The target is the H/ACA RNA-protein complex protein Gar1, from the TACK group.

Target sequence: MRKIGRIEKVTRSRNFLVKAEGVIFSDPKDAPILSEDLRMLGIVRDVIGPVDSPYLLVKILVPLDKASEFVGKDVYMPSSKKEWRTLSEKIKREF

Starting nanobody, numbered sequentially along the chain: QVQLQESGGGLVQPGGSLRLSCAASGLTIEFYTMSWYRQAPGKERELVATTAALGASAQYADSVKGRFTISRDNAKNTVSLQMNSLKPEDTAVYYCNLRIYFLERTAEYWGQGTQVTVSS

Folding the sequences together gives this model.
């Protein structure tokens, strides 16, 4: 899990706009976006903005009436698909 | 089966210190939000301290900031609450809490509580 950025706002099209921390080296499309408590907040749809100042456009998966509560929060993304699968399977075994 | 077991409560004079501990079994706490709550007689249960699943963030109720410290020991599978400069107002039963928000799964677990009494 790595901190990928911070939610800057909720857009009119029901997305989070996430200000990314640093350069995005691989296509993050369809990657899960998690809160610091491992709550799945959304799925990456696109990367926009300049290469040195990218934003993630993230489809919101939490109830819309709760989405604004996440503005200003740090968000996390798995470092790989394997990491995500491994963590998901571990939590499913425990719960 | 997930279980949380608190320890470390007791009677202490004002200005004293206690360290509470919460041992978890049935899961590894590394990926879960852990919190301490307290409930004084005749009052609603209130959040005291919480530590996030990811990152190093901790948050505290205003009434305990600067006096209480929450810490996590993933190797021992425990969360602790160091309570310094205790006041009579801190008298309560203290509860360990584990909360899960993973995909569509939500769950919450409570310990049995440990009594903290701050009195002359």
């Amino acid at each position: 899990m790595r901190k990928i950025g911070r939610i800057e706002k909720v857009t009119r099209s029901r997305n989070f706009l996430v200000k990314a921390e640093g350069v995005i080296f691989s296509d993050p499309k369809d990657a899960p976006i998690l809160s610091e408590d491992l709550r799945m907040l959304g799925i990456v749809r696109d990367v926009i903005g300049p290469v040195d100042s990218p934003y993630l456009l993230v489809k919101i998966l939490v109830p819309l009436d709760k989405a604004s509560e996440f503005v200003g929060k740090d968000v996390y993304m798995p470092s790989s698909k394997k990491e995500w699968r491994t963590l998901s399977e571990k939590i499913k075994r425990e719960f | 089966q997930v279980q949380l077991q608190e320890s470390g409560g007791g009677l202490v004079q004002p200005g004293g210190s206690l360290r509470l501990s919460c041992a978890a079994s049935g899961l590894t706490i590394e990926f879960y939000t852990m919190s301490w709550y307290r409930q004084a007689p005749g009052k609603e249960r209130e959040l005291v301290a919480t530590t996030a699943a990811l990152g190093a963030s901790a948050q505290y109720a205003d009434s305990v900031k600067g006096r209480f410290t929450i810490s996590r020991d993933n190797a021992k599978n425990t969360v602790s609450l160091q309570m310094n400069s205790l006041k009579p107002e801190d008298t309560a039963v203290y509860y360990c809490n584990l909360r899960i928000y993973f995909l569509e799964r939500t769950a919450e677990y409570w310990g049995q509580g440990t009594q903290v009494t701050v009195s002359s």

All structures and binding outcomes here are computed predictions, and none was measured in an experiment.

## Variant 1: T28V

The binder's T28, in CDR1, hydrogen bonds to K90 and E94 on a target helix, and its backbone also bonds to E94. Replacing it with valine is predicted to impair binding, so the starting design remains the current lead. The variant has no reliably modelled pose. Valine is about the size of threonine but has no hydroxyl, which suggests that the polar group matters here.

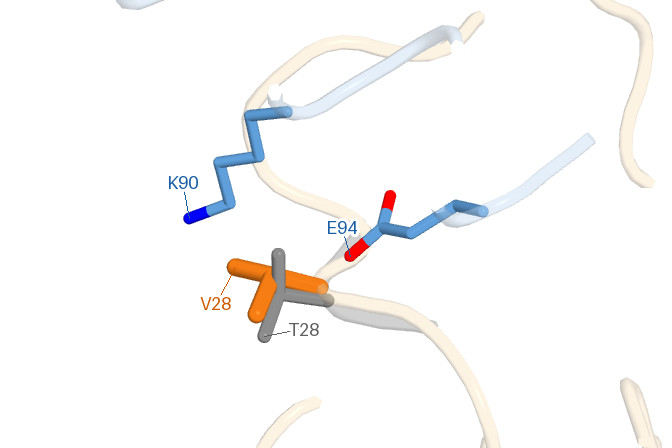
T28V near target K90 and E94, with the old side chain gray, the new one orange and target residues blue. Only one of the repeated predictions is pictured each time, with dashes for its possible hydrogen bonds; the text follows the consensus of the predictions, so the two can differ.

## Variant 2: T28Y

The same threonine, partner to the target's K90 and E94, now becomes tyrosine. Computed binding goes down, and T28 stays. No trustworthy pose emerges to show why. Tyrosine does have a hydroxyl, but at the far end of a ring, probably too far out to reproduce threonine's short-range bonds.

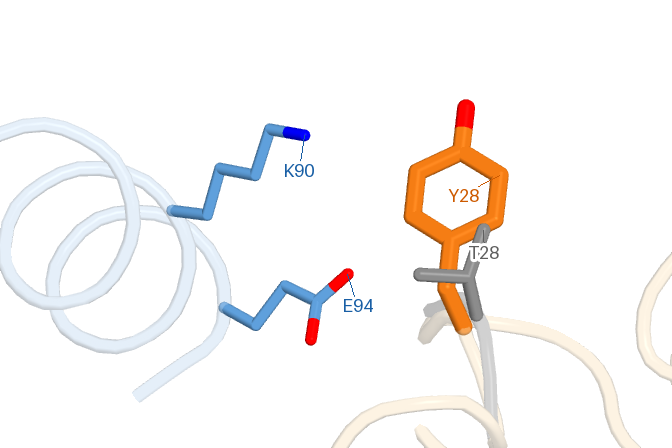
T28Y with target residues K90 and E94.

## Variant 3: T28D/R105Y

Aspartate takes the place of T28 beside target K90 and E94, while tyrosine replaces R105 in CDR3, which hydrogen bonds to the backbone of the target's F95. The pair is predicted to diminish binding and is dropped. How the variant would sit is uncertain. Aspartate may repel E94, and tyrosine may forfeit the bond to F95, but the two effects cannot be separated.

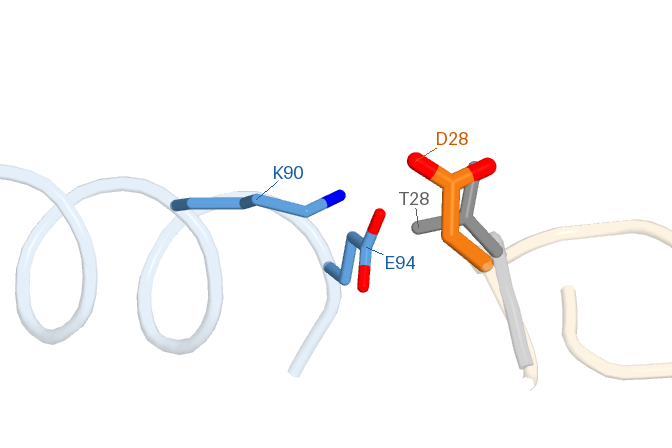
T28D with target K90 and E94, the variant laid onto the earlier design's pose.

## Variant 4: L27D

L27 in CDR1 rests against the target's E94 and F95. With aspartate there, computed binding stays about level, and the current lead keeps its leucine.

D27 forms a salt bridge with target K90 but also lies near the like charge of E94. The binder's T28 loses a hydrogen bond to E94, and Y32 loses its packing against target I91 and F95, while CDR3 gains contact with both. These gains and losses plausibly cancel.

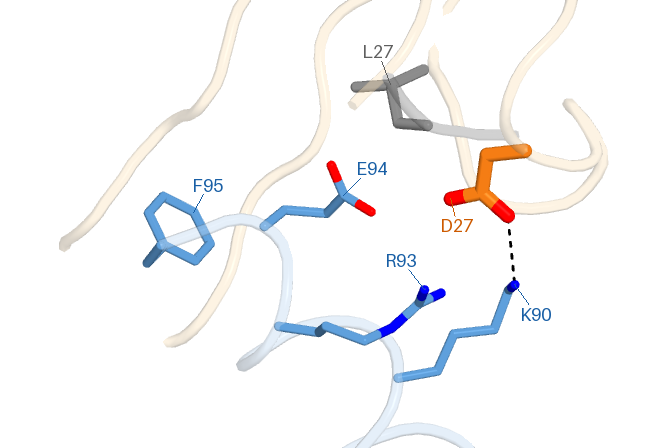
L27D with target residues K90, R93, E94 and F95.

## Variant 5: S57A/F102I

S57 in CDR2 hydrogen bonds to the target's E36, and F102 in CDR3 lies against W84, S88 and I91 on the target helix. Changing them to alanine and isoleucine is predicted to impair binding, so neither replacement is kept. The complex cannot be modelled with confidence. A smaller, branched side chain may cover the helix less well than a ring, though the missing serine hydroxyl could also contribute.

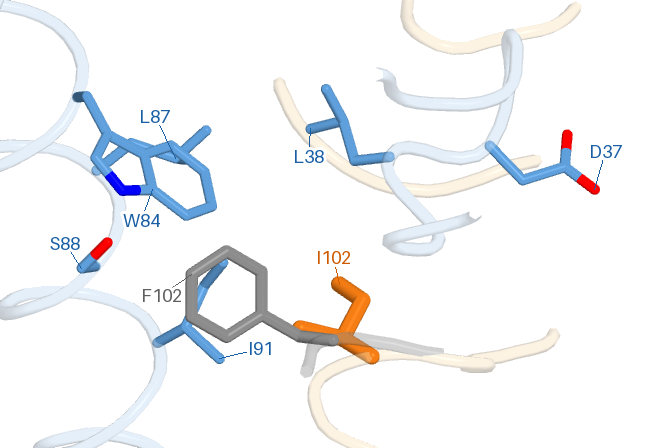
F102I with target residues D37, L38, W84, L87, S88 and I91.

## Variant 6: Y32K

Y32 in CDR1 touches the target's I91 and F95 and hydrogen bonds to E94. Lysine in its place is predicted to improve binding, and this variant becomes the current lead.

K32 makes a salt bridge with E94, which apparently outweighs both the lost ring and the nearby positive charge of target K90. Elsewhere, the binder's T33 and A53 gain contacts with target D37, and F102 reaches target K92, while binder L27 and Y109 let go of F95.

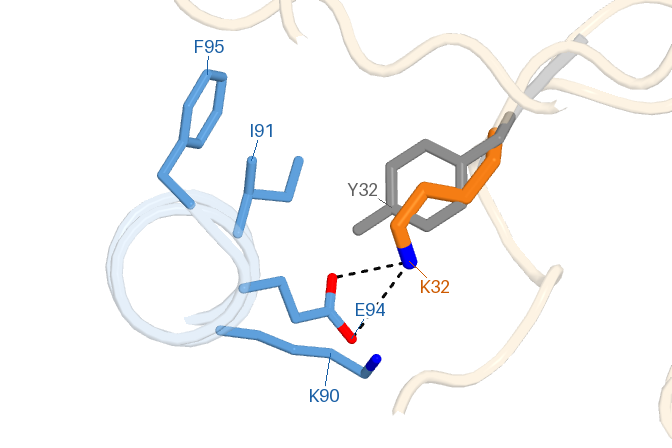
Y32K with target residues K90, I91, E94 and F95.

## Variant 7: S57D

The binder's S57, hydrogen bonded to target E36, becomes aspartate. The replacement is predicted to leave binding much as it was and is not carried forward. D57 has no lasting contact with the target, while the binder's L103 picks up target M40. The serine's bond therefore seems dispensable, perhaps because water can satisfy E36 just as well.

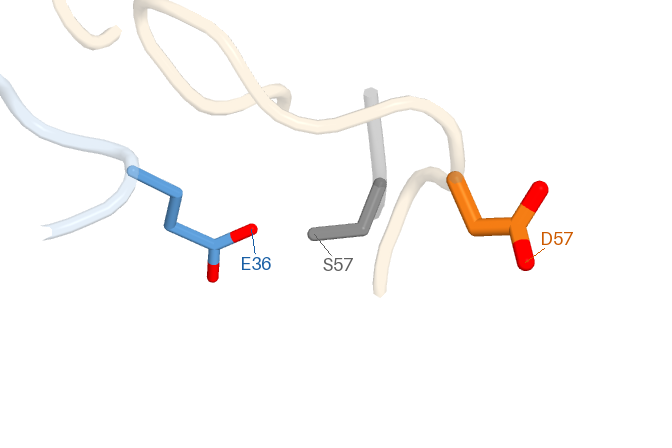
S57D with target residue E36.

## Variant 8: F102W/Y109L

In the current lead, F102 lies against target S88, I91, K92 and F95, whereas Y109 only grazes target E94. With tryptophan and leucine at these CDR3 positions, computed binding hardly moves, and the current lead stands.

W102 keeps the same partners and adds target W84, while L109 makes no consistent contact. Position 102 appears to have room for a larger ring, although opposing effects of the two replacements cannot be excluded.

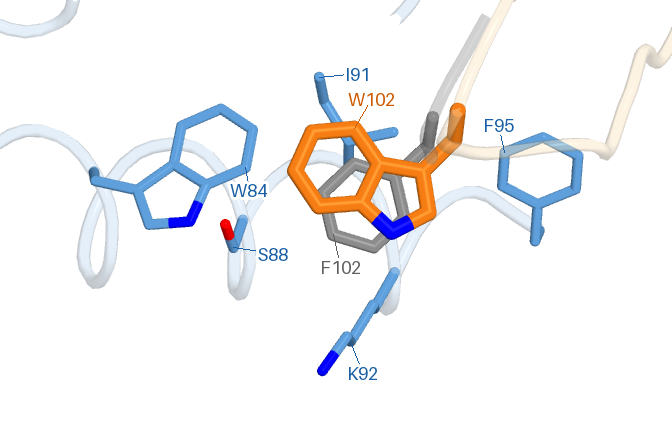
F102W with target residues W84, S88, I91, K92 and F95.

## Variant 9: F102Y/A107R

Here F102, against target S88, I91, K92 and F95, becomes tyrosine, and A107, a CDR3 residue touching F95, becomes arginine. Together they are predicted to boost binding greatly, and both enter the current lead.

Y102 holds a ring against I91, K92 and F95. R107 lies along F95 and hydrogen bonds to its backbone, a job that suits arginine's long stem and polar tip. CDR1 also gains contacts with target K90 and E94. The arginine's bond is a plausible contributor, but this variant cannot divide the credit.

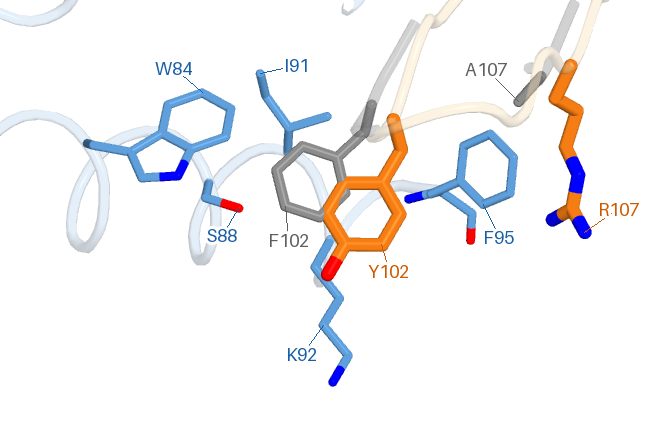
F102Y/A107R with target residues W84, S88, I91, K92 and F95.

## Variant 10: R107L

Leucine replaces the binder's R107, which both touches target F95 and bonds to its backbone. Computed binding goes down, so the arginine is retained.

L107 still touches F95, but its side chain cannot donate a hydrogen bond. The binder's T28 also loses its bonds to target K90 and E94. Hydrophobic contact alone seems not to substitute for arginine, whose bond may help hold this end of the target in place for CDR1.

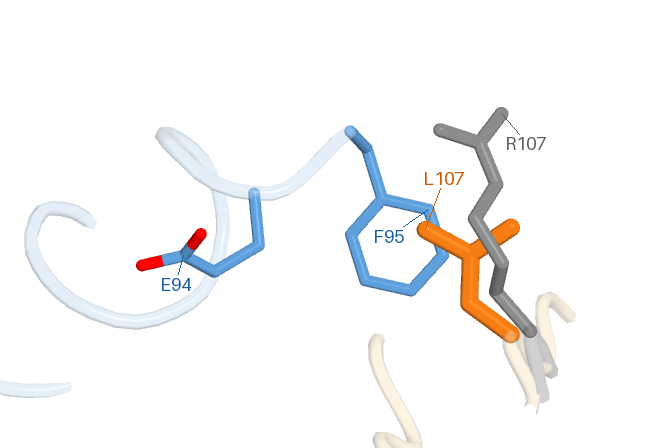
R107L with target residues E94 and F95.

## Variant 11: Y102S

The binder's Y102, covering target I91, K92 and F95, is cut back to serine. This is predicted to diminish binding sharply, and the current lead is unchanged.

S102 reaches only F95 and the binder shifts, losing CDR1 contacts with target D37, K90 and E94. Since serine also carries a hydroxyl, the likely cause is the missing ring, whose broad face spans several target side chains.

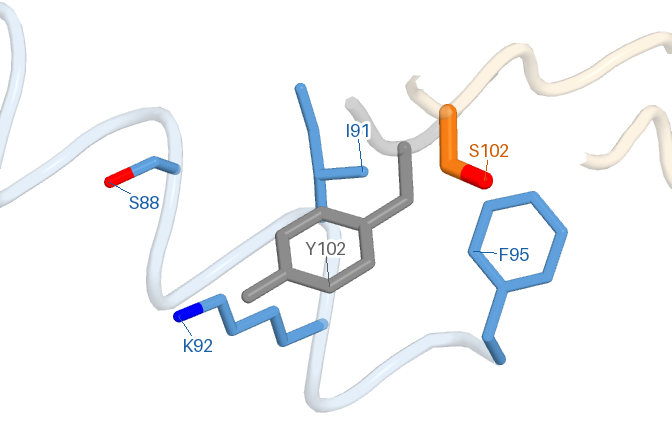
Y102S with target residues S88, I91, K92 and F95.

## Variant 12: Y101Q

Y101 in CDR3 leans on D37 and R39 in a target loop. Glutamine there makes little difference to computed binding and is not adopted.

Q101 touches target L38 and R39, and the binder's R99 gains a salt bridge with D37, while its A53 loses a backbone bond to that residue. CDR1 contacts also reshuffle. Unlike its neighbour at 102, this position does not seem to need a ring.

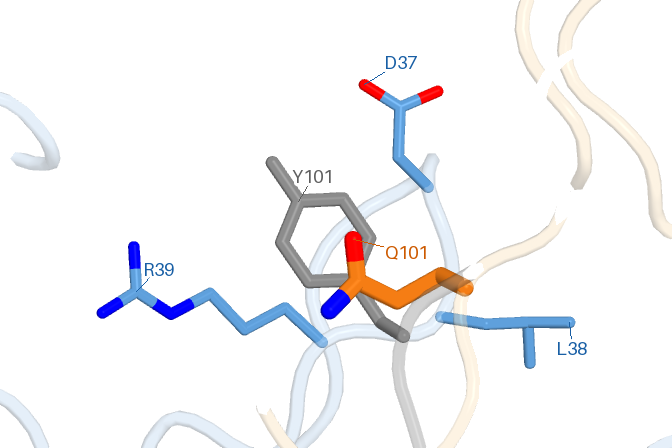
Y101Q with target residues D37, L38 and R39.

## Variant 13: Y102R

Arginine goes in for the binder's Y102, which sits against target I91, K92 and F95. Computed binding goes down steeply, and tyrosine stays. With no dependable pose, the reason is conjecture: arginine is large, but it offers no aromatic ring to I91 and F95 and could bring a positive charge close to K92.

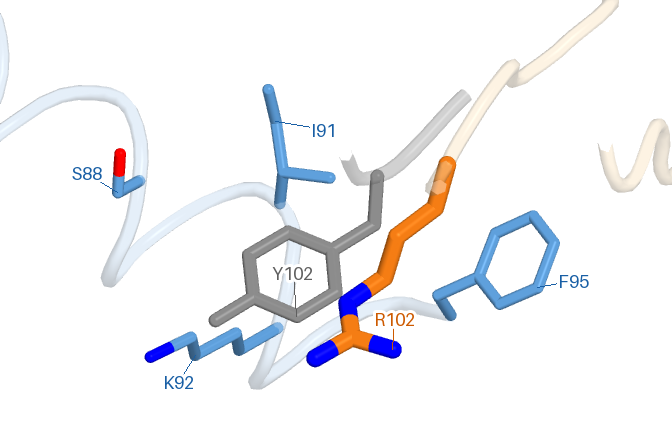
Y102R with target residues S88, I91, K92 and F95.

## Variant 14: T28M/A53V

Methionine replaces T28, the hydrogen bond partner of target K90 and E94. Valine replaces A53 in CDR2, which nestles against target D37 and L38 and bonds through its backbone to E36 and D37. The combination is predicted to impair binding and is set aside.

M28 keeps only the backbone bond to E94. V53 still touches D37 and L38 but loses its backbone bonds, perhaps because its bulk holds the loops apart. Either replacement could account for the decline.

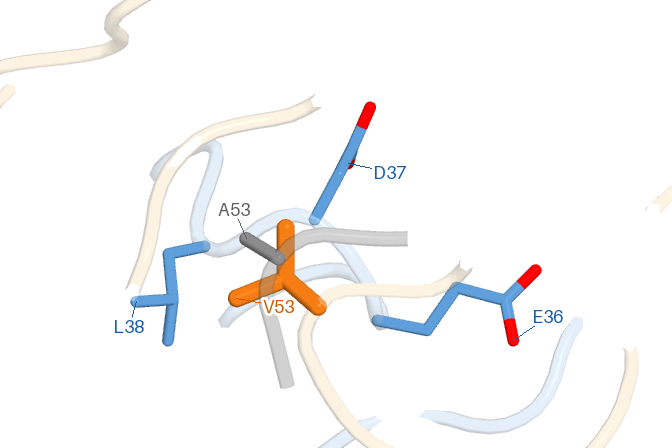
A53V with target residues E36, D37 and L38.

## Variant 15: Y101R

The binder's Y101, next to target D37 and R39, now becomes arginine. Predicted binding is essentially unchanged, so the current lead keeps its tyrosine.

R101 and the binder's R99 both form salt bridges with D37, but R101 also approaches the positive R39, and CDR1 loses some packing. Where the target presents opposite charges side by side, a new attraction can bring a repulsion that probably offsets it.

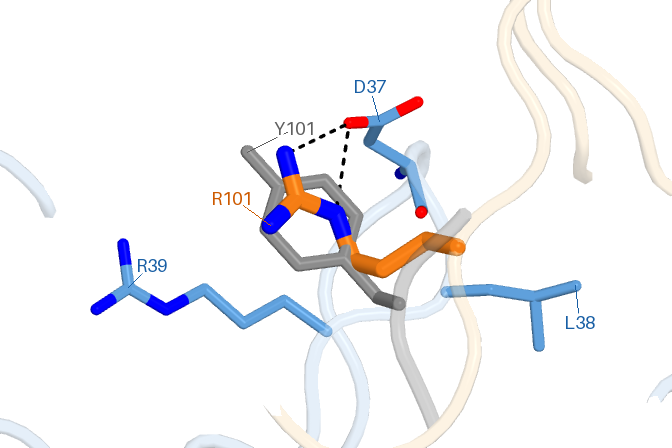
Y101R with target residues D37, L38 and R39.

## Variant 16: T106R

T106 in CDR3 has only a glancing contact with the target's F95. When it becomes arginine, computed binding goes up, making this the current lead.

R106 itself still only brushes F95, so its own contacts do not explain the gain. The effect may be indirect: the binder's R99 gains a salt bridge with target D37, and I100 settles against target I91 and E94. Against that, binder K32 loses packing with E94, and A53 loses its bond to D37.

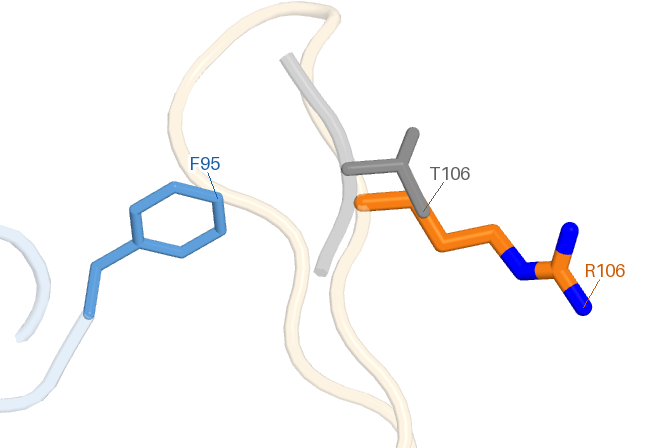
T106R with target residue F95.

## Variant 17: A53L

The binder's A53 fits against target D37 and L38 and shares a backbone hydrogen bond with E36. Leucine at this position is predicted to diminish binding, and alanine is kept.

L53 touches only D37, and the backbone bond is gone. In CDR1, T28 and T33 lose hydrogen bonds to target K90 and D37, respectively. As with valine, a larger side chain probably prevents the close approach that backbone pairing needs.

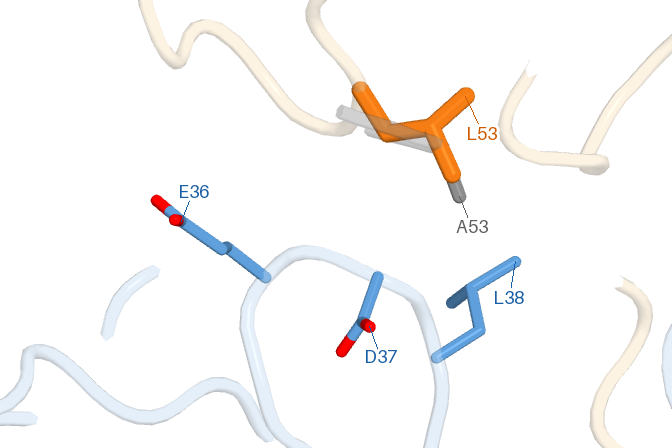
A53L with target residues E36, D37 and L38.

## Variant 18: E104T

E104 in CDR3 sits at the fringe of the interface, in faint contact with target R39, M40 and L61. Threonine here is predicted to boost binding and joins the current lead.

T104 only skims M40 and L61, so direct contacts offer little explanation. The binder's Y101 gains contact with target L38, and Y102 with target S88, while L103 loses packing against M40. A shorter, uncharged residue may let CDR3 settle more favorably.

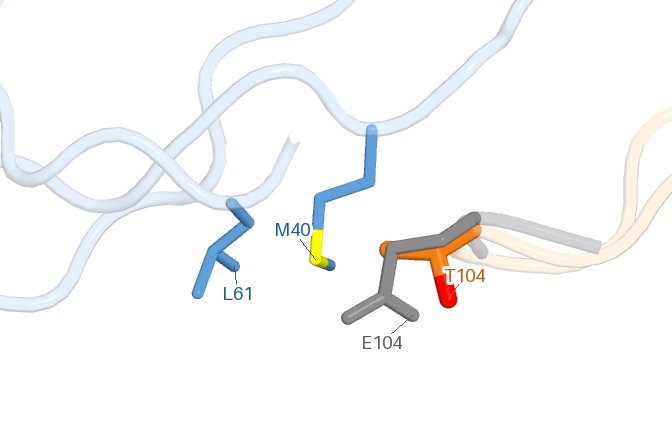
E104T with target residues M40 and L61.

## The final design

The best design overall is variant 18, which carries Y32K/F102Y/E104T/T106R/A107R. These replacements together are predicted to improve binding greatly over the start, and the interface is modelled with confidence.

Final sequence: QVQLQESGGGLVQPGGSLRLSCAASGLTIEFKTMSWYRQAPGKERELVATTAALGASAQYADSVKGRFTISRDNAKNTVSLQMNSLKPEDTAVYYCNLRIYYLTRRREYWGQGTQVTVSS

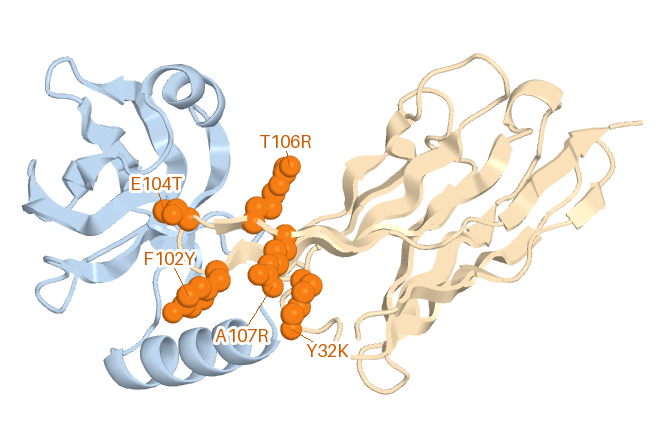
The whole final complex, with the target pale blue, the binder pale orange and side chains that differ from the start as orange spheres.

## What this target wants from a binder

The predictions favor a binder that holds both the target's W84 to E94 helix, with F95 just beyond it, and its E36 to M40 loop.

Along the helix, they favor an aromatic ring at binder position 102, against target I91, K92 and F95. Serine or arginine there carries a large predicted cost. In CDR1, they favor threonine at 28 to hydrogen bond with target K90 and E94, and lysine at 32 to pair with E94. Every variant that replaces T28 fares worse, whether the change comes alone or with another. At binder position 107, arginine, which can bond to the backbone of target F95, is preferred to leucine.

At the target loop, the predictions favor backbone pairing of binder A53 and L54 with E36, so bulk at 53 is best avoided. Binder positions 27, 57 and 101 tolerate the single replacements tried, but placing a charge beside the target's mixed pairs, K90 and E94 or D37 and R39, brings no computed gain at 27 or 101. Threonine at 104 and arginine at 106 are favored despite making little contact, possibly through their influence on the rest of CDR3.